# Designing a minibinder for a HARE-type helix-turn-helix domain

How does a small protein grip a surface that mixes positive charges, hydroxyl groups and exposed nonpolar patches? Polar groups give up water when an interface forms, so they need well-placed partners, while nonpolar patches need side chains that fit. That is the problem posed by our target, an HTH HARE-type domain-containing protein from Iamiaceae.

The target: MSFTDTIRRLEEALDERRLELAEAAAAFRAAELELASVRAVAAGAGPGTLTRMSRTDAILAVLRRAGTTMSPSEITSALHAAGRSDGYPSVTATLSYLLKASVVQRPARGRYLAV

The starting binder, 82 residues long: SSLRERIRERARGVEIEDPGVREYLRSIVRAGPGAAREFLRMDAEDSGDPERAVEEHAAMLVALTDDEEAIERLADIAEEVL

The two are predicted to dock like this:
């Protein structure tokens, strides 16, 4: 076995570990979001309390209440209608994060849906 | 002013309060130019104002790095996406 073959094998092993780490991080973030959602319900955070939620939780609440796909502009507007002042770029960055965490889906260009 | 100048100026005022989102964006910066390009391209696709969207999101990535070479690369990627 050559040193070149050994290096390639080790590089492949590192890539596998990197993927496993990314998957674990995503699973951890999904668990954190679920816990935060349950805590908001336990604290009596009803439909009219979007302003007290984190941006992450508020976006999820908007999507879950809609029951259908929404665009980032529609989500931002719904947050503003509820009394929040979230900027569009913060909403889209959060949607990208939620998509990576597998808590939302992007079934079409510009359309987001709660899992 | 140039897109590069606007990105740098906007980055000075960026606040990313959510730790999960901040760490996610940092991971994009760390993963290299390919990840940043994909992130900005998707953002442009989803926006009715792609130039502003890319400027704002590139500024978020720039705010999360202090490496001047990486900042220049992010600005180049933003121009490429548009």

All structures and binding changes here are computed predictions, and none is measured. Each round makes swaps in the baseline, the best binder so far. Swapped residues always belong to the binder, and the partners they touch belong to the target.

## The binder's central helices and nearby loops

Q: In round 1, Tyr24 hydrogen-bonds to target Ser96 and rests against Tyr97 and Lys100, Phe39 lies on Ser96, and Asp43 grazes Thr92. What does Y24R/F39R/D43N do?

A: It is predicted to bind far worse, and no reliable pose emerges. Adding positive charge near target Lys100 while removing aromatic packing may be the cause.

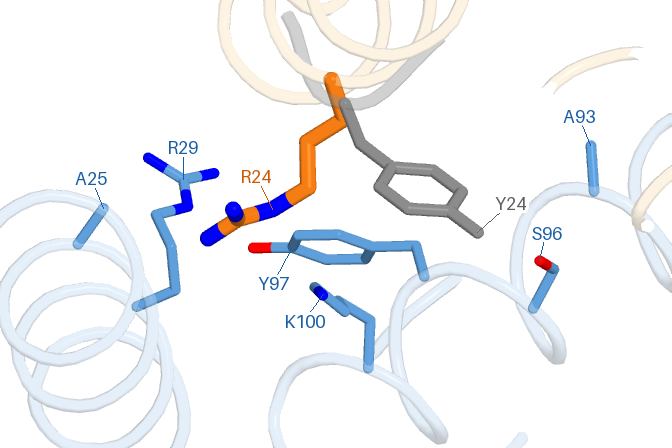
Y24R overlaid on the baseline pose near target Ser96, Tyr97 and Lys100, with the old side chain gray, the new one orange and target residues blue. In every panel, a dashed line is a polar contact in that particular model; the text goes by what most predictions agree on, which may be fewer bonds.

Q: Round 2 is P19L/F39M/D46A. Pro19 has no lasting partner, and Phe39 covers Ser96. Asp46 forms a salt bridge with Arg106 and hydrogen-bonds to Tyr112 and the Gly110 backbone. What follows?

A: Predicted binding weakens sharply, leaving the pose uncertain. Alanine cannot make those polar bonds, so D46A is a suspect, though it does not act alone.

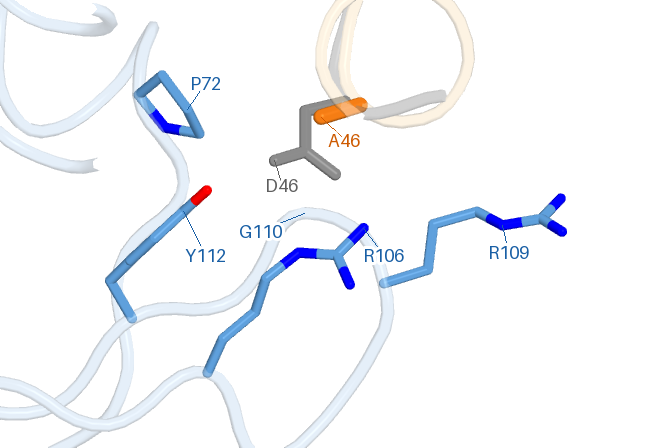
D46A overlaid on the baseline pose near target Arg106, Gly110 and Tyr112.

Q: Glu17, in the loop before helix 2, makes no stable contact. What happens in round 3 with E17D?

A: This swap is expected to enhance affinity and enters the baseline. Asp17 forms a salt bridge with target Arg55, although binder His57 loses its packing on Ala93. The shorter side chain probably holds the same charge in a better place.

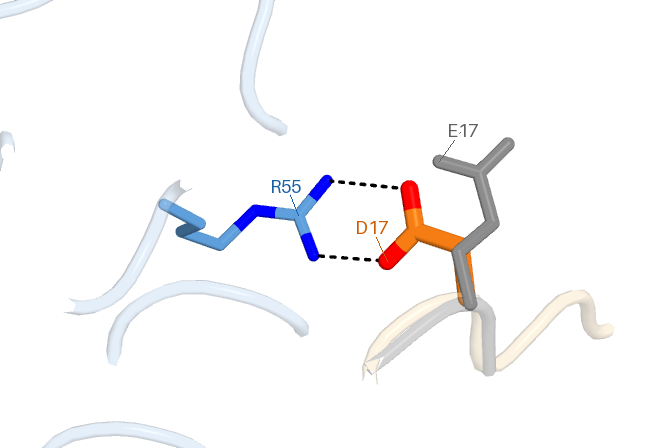
E17D beside target Arg55.

Q: Round 4 tries D17H/Y24D/S47D. Asp17 pairs with Arg55, Tyr24 spans Ser96, Tyr97 and Lys100, and Ser47 brushes Tyr88. How does it fare?

A: It comes out far behind in the prediction, with no dependable pose. Losing both the salt-bridging acid and the ring at 24 could explain that.

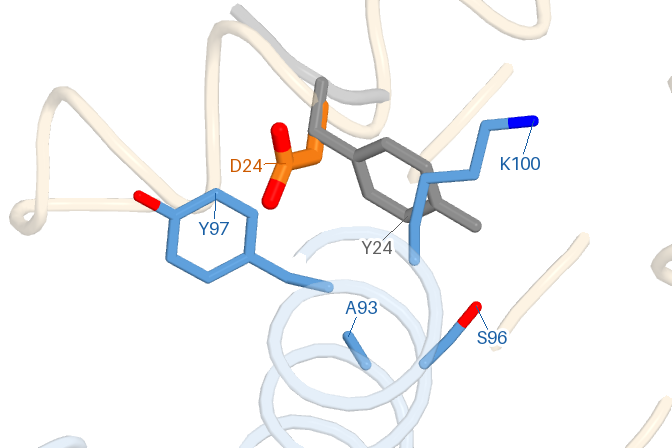
Y24D overlaid on the baseline pose near target Ser96, Tyr97 and Lys100.

Q: What about Y24M/F39Y/S47T in round 5, where both old rings touch Ser96 and Ser47 skims Tyr88?

A: The combination is predicted to be severely damaging. Packing partners stay the same, but Met24 lacks the hydrogen bond to Ser96. That bond may matter, though the other swaps could contribute.

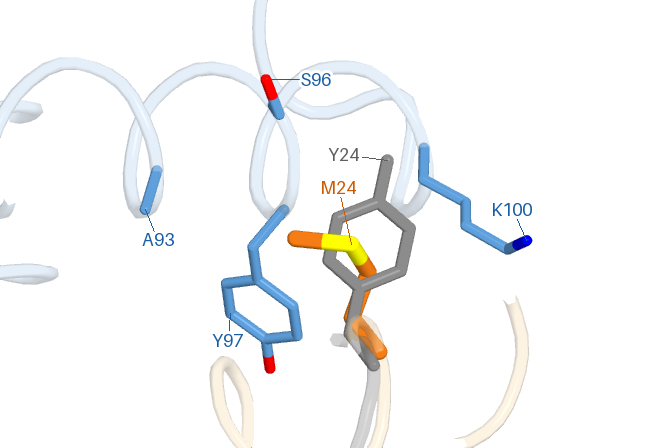
Y24M against target Ser96, Tyr97 and Lys100.

Q: Round 6 changes only Asp17, the partner of Arg55. What does D17Q do?

A: It is predicted to weaken binding. Gln17 finds no lasting contact, even as binder His57 regains Ala93. Since glutamate also misses Arg55, both charge and length appear to matter.

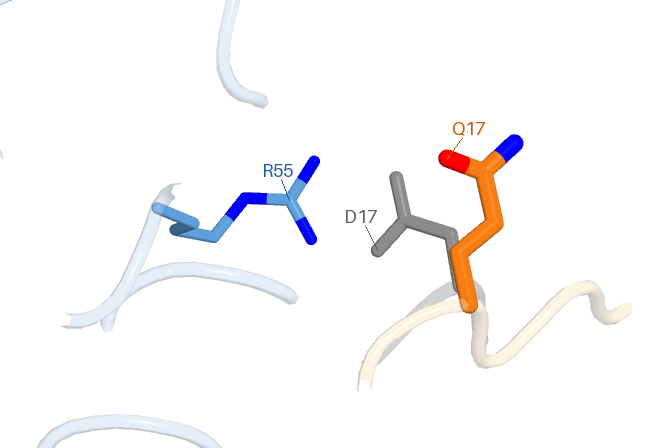
D17Q near target Arg55.

## Around target Thr56, Ser96 and Tyr97

Q: Asp18 hydrogen-bonds to Thr56, while Tyr24 bonds to Ser96 and lies against Tyr97 and Lys100. What comes of D18E/Y24H in round 7?

A: The pair is predicted to bind better and is carried forward. Glu18 hydrogen-bonds to Ser54, Thr56 and the backbone of Arg55 and Thr56. His24 keeps tyrosine's partners, while binder Met42 leaves Leu99. Glutamate's longer reach plausibly helps it cap the start of the target helix, but neither swap is tested alone.

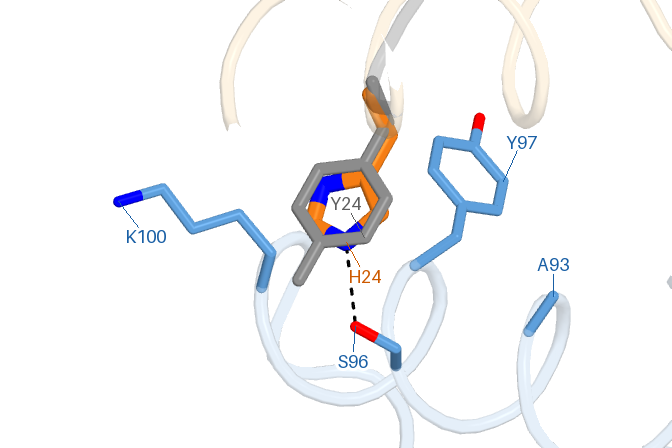
Y24H beside target Ser96, Tyr97 and Lys100.

Q: Round 8 brings E18R/V21I. Glu18 holds the Ser54 to Thr56 stretch, and Val21 nestles against Ala93, Thr94 and Tyr97. What should we expect?

A: Expected affinity drops steeply, and the binder cannot be placed reliably. Arginine puts positive charge beside target Arg55, and isoleucine may crowd valine's niche.

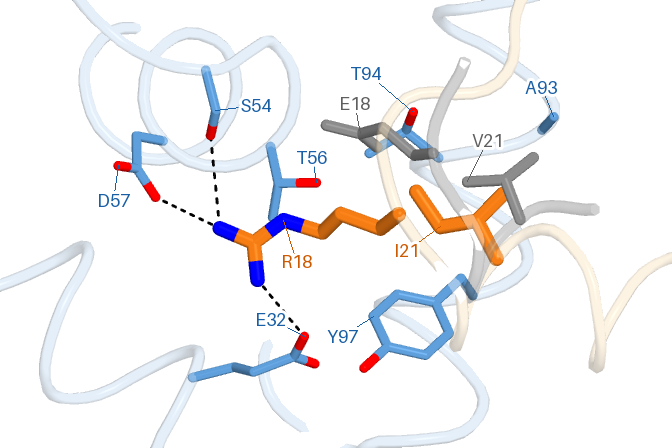
E18R/V21I near target Ser54, Thr56, Ala93, Thr94 and Tyr97.

Q: In round 9, D17N/E18I replaces the acid paired with Arg55 and the acid bonded to Ser54 and Thr56. What is the result?

A: The variant is predicted to bind much worse, without a trustworthy pose. These neutral side chains probably cannot satisfy a site that offers positive charge and hydrogen-bond donors.

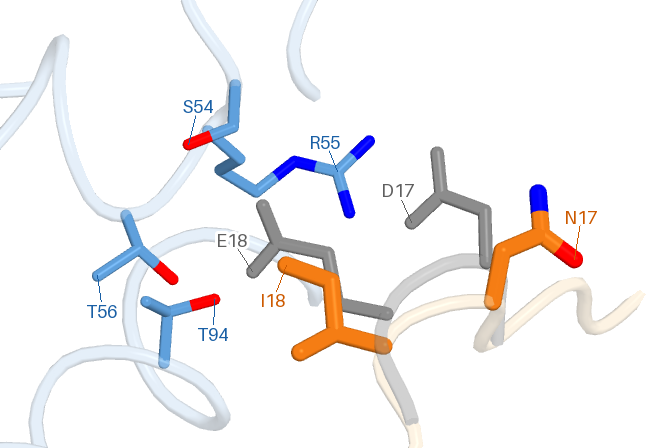
D17N/E18I near target Ser54, Arg55 and Thr56.

Q: Val21 sits against Ala93, Thr94 and Tyr97, and in this baseline's model Asp46 hydrogen-bonds to Ser73. How does round 10, V21Y/D46I, turn out?

A: It falls far behind in the prediction, with its placement unresolved. Tyrosine may be too bulky at 21, and isoleucine's side chain cannot hydrogen-bond at 46.

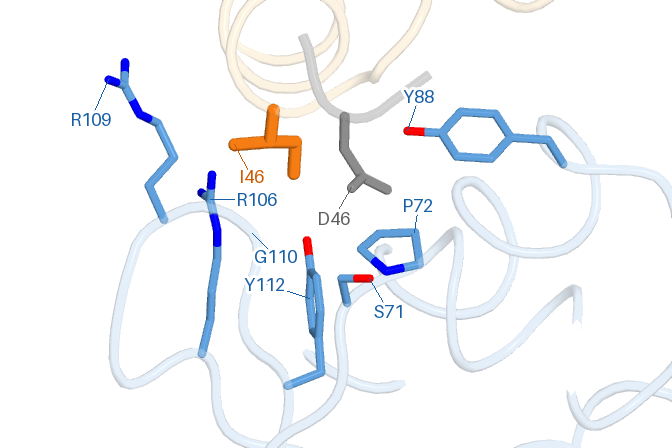
D46I overlaid on the baseline pose near target Pro72, Arg106 and Tyr112.

Q: Round 11 is G20S/H24Y/M42N. Gly20 grazes Tyr97, His24 engages Ser96, Tyr97 and Lys100, and Met42 now lies on Leu95, Ser96 and Tyr112. Which way does it go?

A: It is expected to reduce affinity. Ser20 meets Tyr97 and Tyr24 retains histidine's partners, but Asn42 only brushes Arg106, and binder Val21 loses Ala93. Lost nonpolar packing is a likely cost.

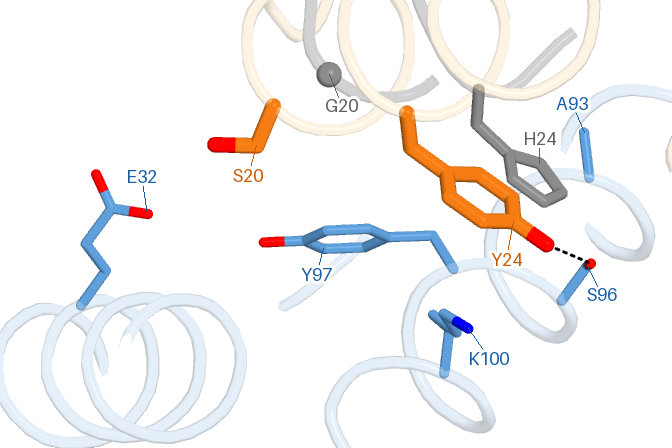
G20S/H24Y near target Ser96, Tyr97 and Lys100.

Q: Glu18 bonds along Ser54 to Thr56, whereas Ala44 scarcely reaches Tyr88. What does E18I/A44D do in round 12?

A: Predicted binding weakens. Asp44 gains hydrogen bonds to Ser71, Ser73 and Tyr88, and binder Met42 gains Leu99 packing and a bond to Tyr112. However, Ile18 only skims Arg55 and Thr56, and binder His57 leaves Pro89. The gains apparently fail to repay those losses.

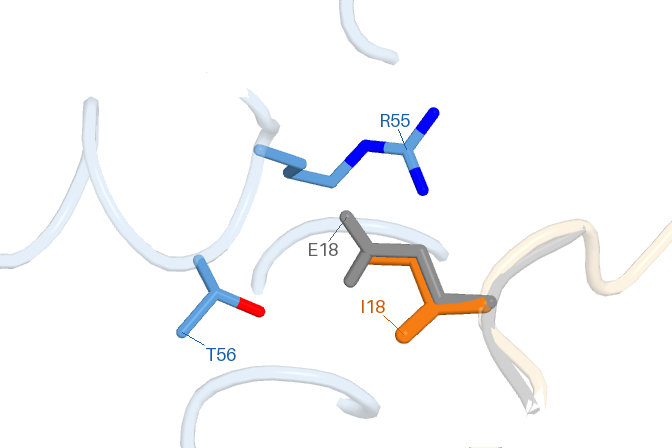
E18I near target Arg55 and Thr56, with the baseline binder overlaid on the new pose.

## Helix 3 and its neighbors

Q: Round 13 makes the single swap D46N, at the residue bonded to Ser73. How much does this small chemical change matter?

A: It is predicted to be highly damaging. Asn46 makes only glancing contact with Arg109 and Gly110. Because the two side chains are so similar in shape, the carboxylate itself seems important.

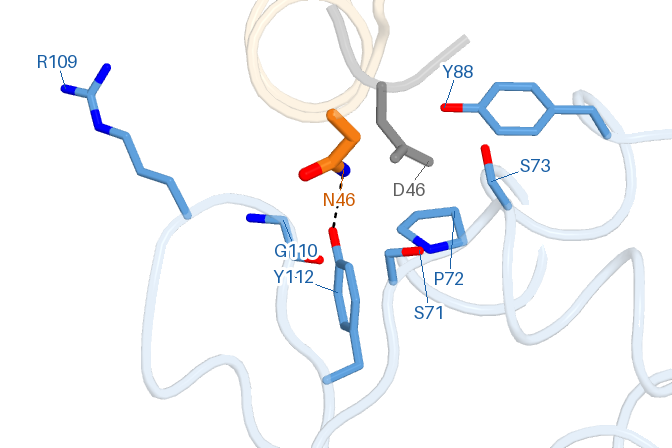
D46N near target Ser73, Arg109 and Gly110.

Q: Ser47, in the loop after helix 3, now rests on Tyr88. What does S47V bring in round 14?

A: The variant is predicted to bind worse. Val47 still lies on Tyr88, so the contacts do not explain the decline.

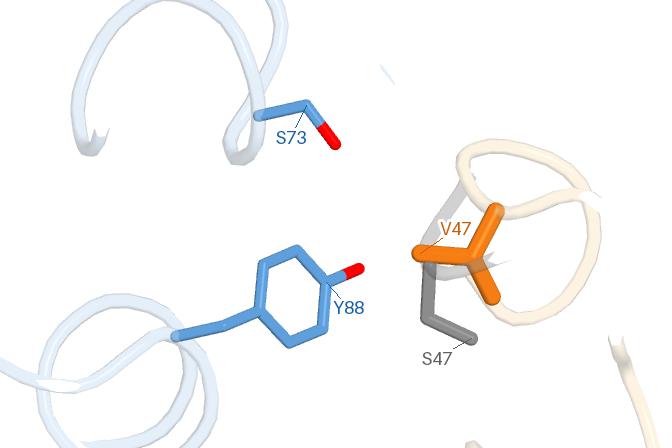
S47V beside target Ser73 and Tyr88.

Q: Round 15 tries F39Q/D43H/E56Q. Phe39 covers Ala93 and Ser96, and Glu56 touches Pro89. Asp43 currently pairs with Arg106, bonds to Tyr88, Gly110 and Tyr112, and packs against Pro72. What happens?

A: Together the swaps are predicted to strengthen binding, and they join the baseline. Gln39 hydrogen-bonds to Ser96, His43 rests on Thr92, and Gln56 stays on Pro89. Binder Asp46 returns to Arg106, so removing a competing acid may help, though no swap can be credited individually.

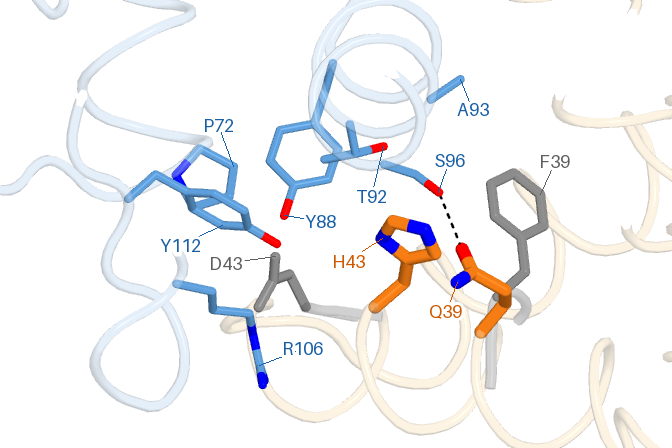
F39Q/D43H near target Thr92, Ser96, Arg106 and Tyr112.

Q: Val21 fits against Ala93, Thr94 and Tyr97, and Ile28 lightly touches Ser96. What does round 16, V21H/I28Y, produce?

A: A large loss in predicted affinity. His21 misses Ala93, and Tyr28 only grazes Ser96 and Lys100. Binder Glu18 gains a salt bridge to Arg55 but loses its bond to the Thr56 backbone, while binder His24 loses its packing and backbone bond with Ser96. The added bulk may push helix 2 out of position.

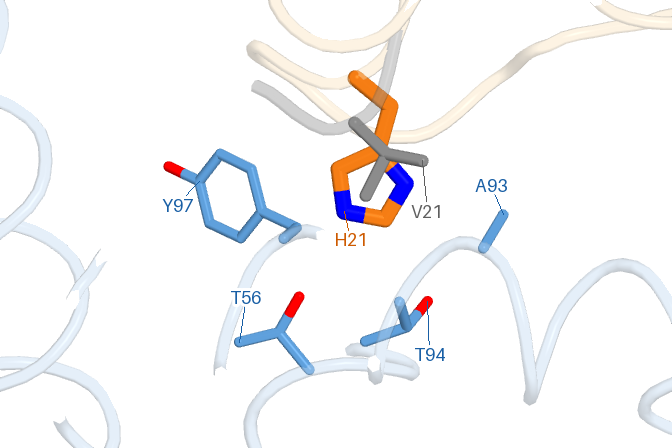
V21H near target Ala93, Thr94 and Tyr97.

Q: In round 17, Glu18 bonds to Arg55 and Thr56, Asp46 engages Arg106, Gly110 and Tyr112, and Ser47 brushes Tyr88. What about E18R/D46M/S47D?

A: It is predicted to bind far worse, and no credible pose remains. Both well-connected acids are gone, and an aspartate at 47 apparently cannot compensate.

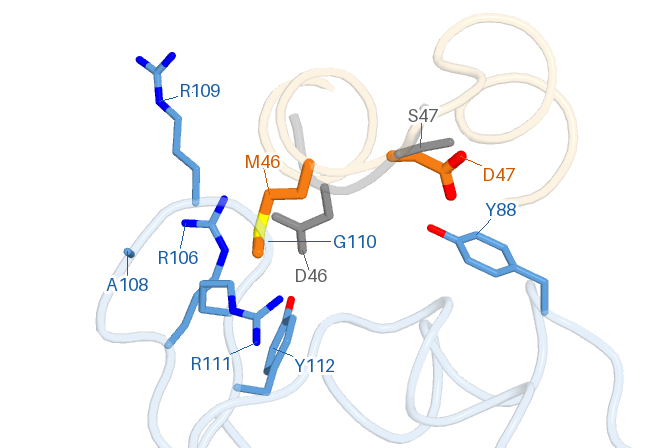
D46M/S47D overlaid on the baseline pose near target Tyr88, Arg106 and Tyr112.

## What this target wants

The best design comes from round 15 and carries E17D/D18E/Y24H/F39Q/D43H/E56Q. It is predicted to bind far better than the start, with a confidently modelled interface.

Its sequence: SSLRERIRERARGVEIDEPGVREHLRSIVRAGPGAAREQLRMHAEDSGDPERAVEQHAAMLVALTDDEEAIERLADIAEEVL

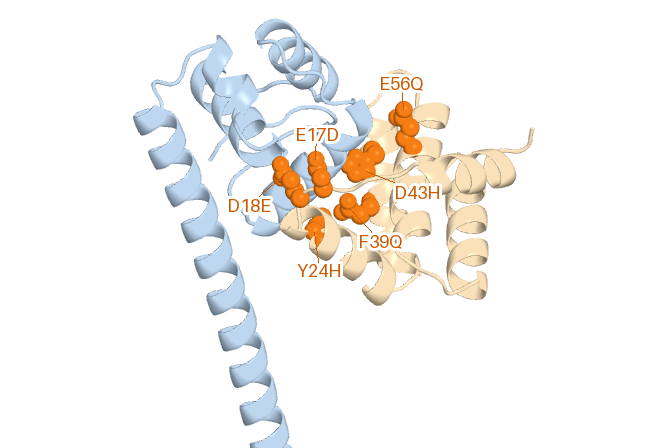
The final complex, with the target pale blue, the binder pale orange and side chains that differ from the start as orange spheres.

The predictions favor acids at both ends of the interface. At one end, binder Asp17 pairs with target Arg55, and Glu18 bonds to the adjoining backbone. At the other, binder Asp46 engages target Arg106, Gly110 and Tyr112, while Glu45 pairs with Arg106 and Arg109.

Between them, the predictions favor a compact valine at 21, a hydrogen-bonding ring at 24 and methionine packing at 42. Binder Gln39, His43 and Gln56 are favored as a set, and the untested His57 and Met60 cover target Thr92, Pro89 and Ala93.

The clearest things to avoid, from single swaps, are neutral amides at 17 or 46 and valine at 47. Combined swaps also argue against removing the acid at 18, enlarging Val21 or giving up the ring at 24.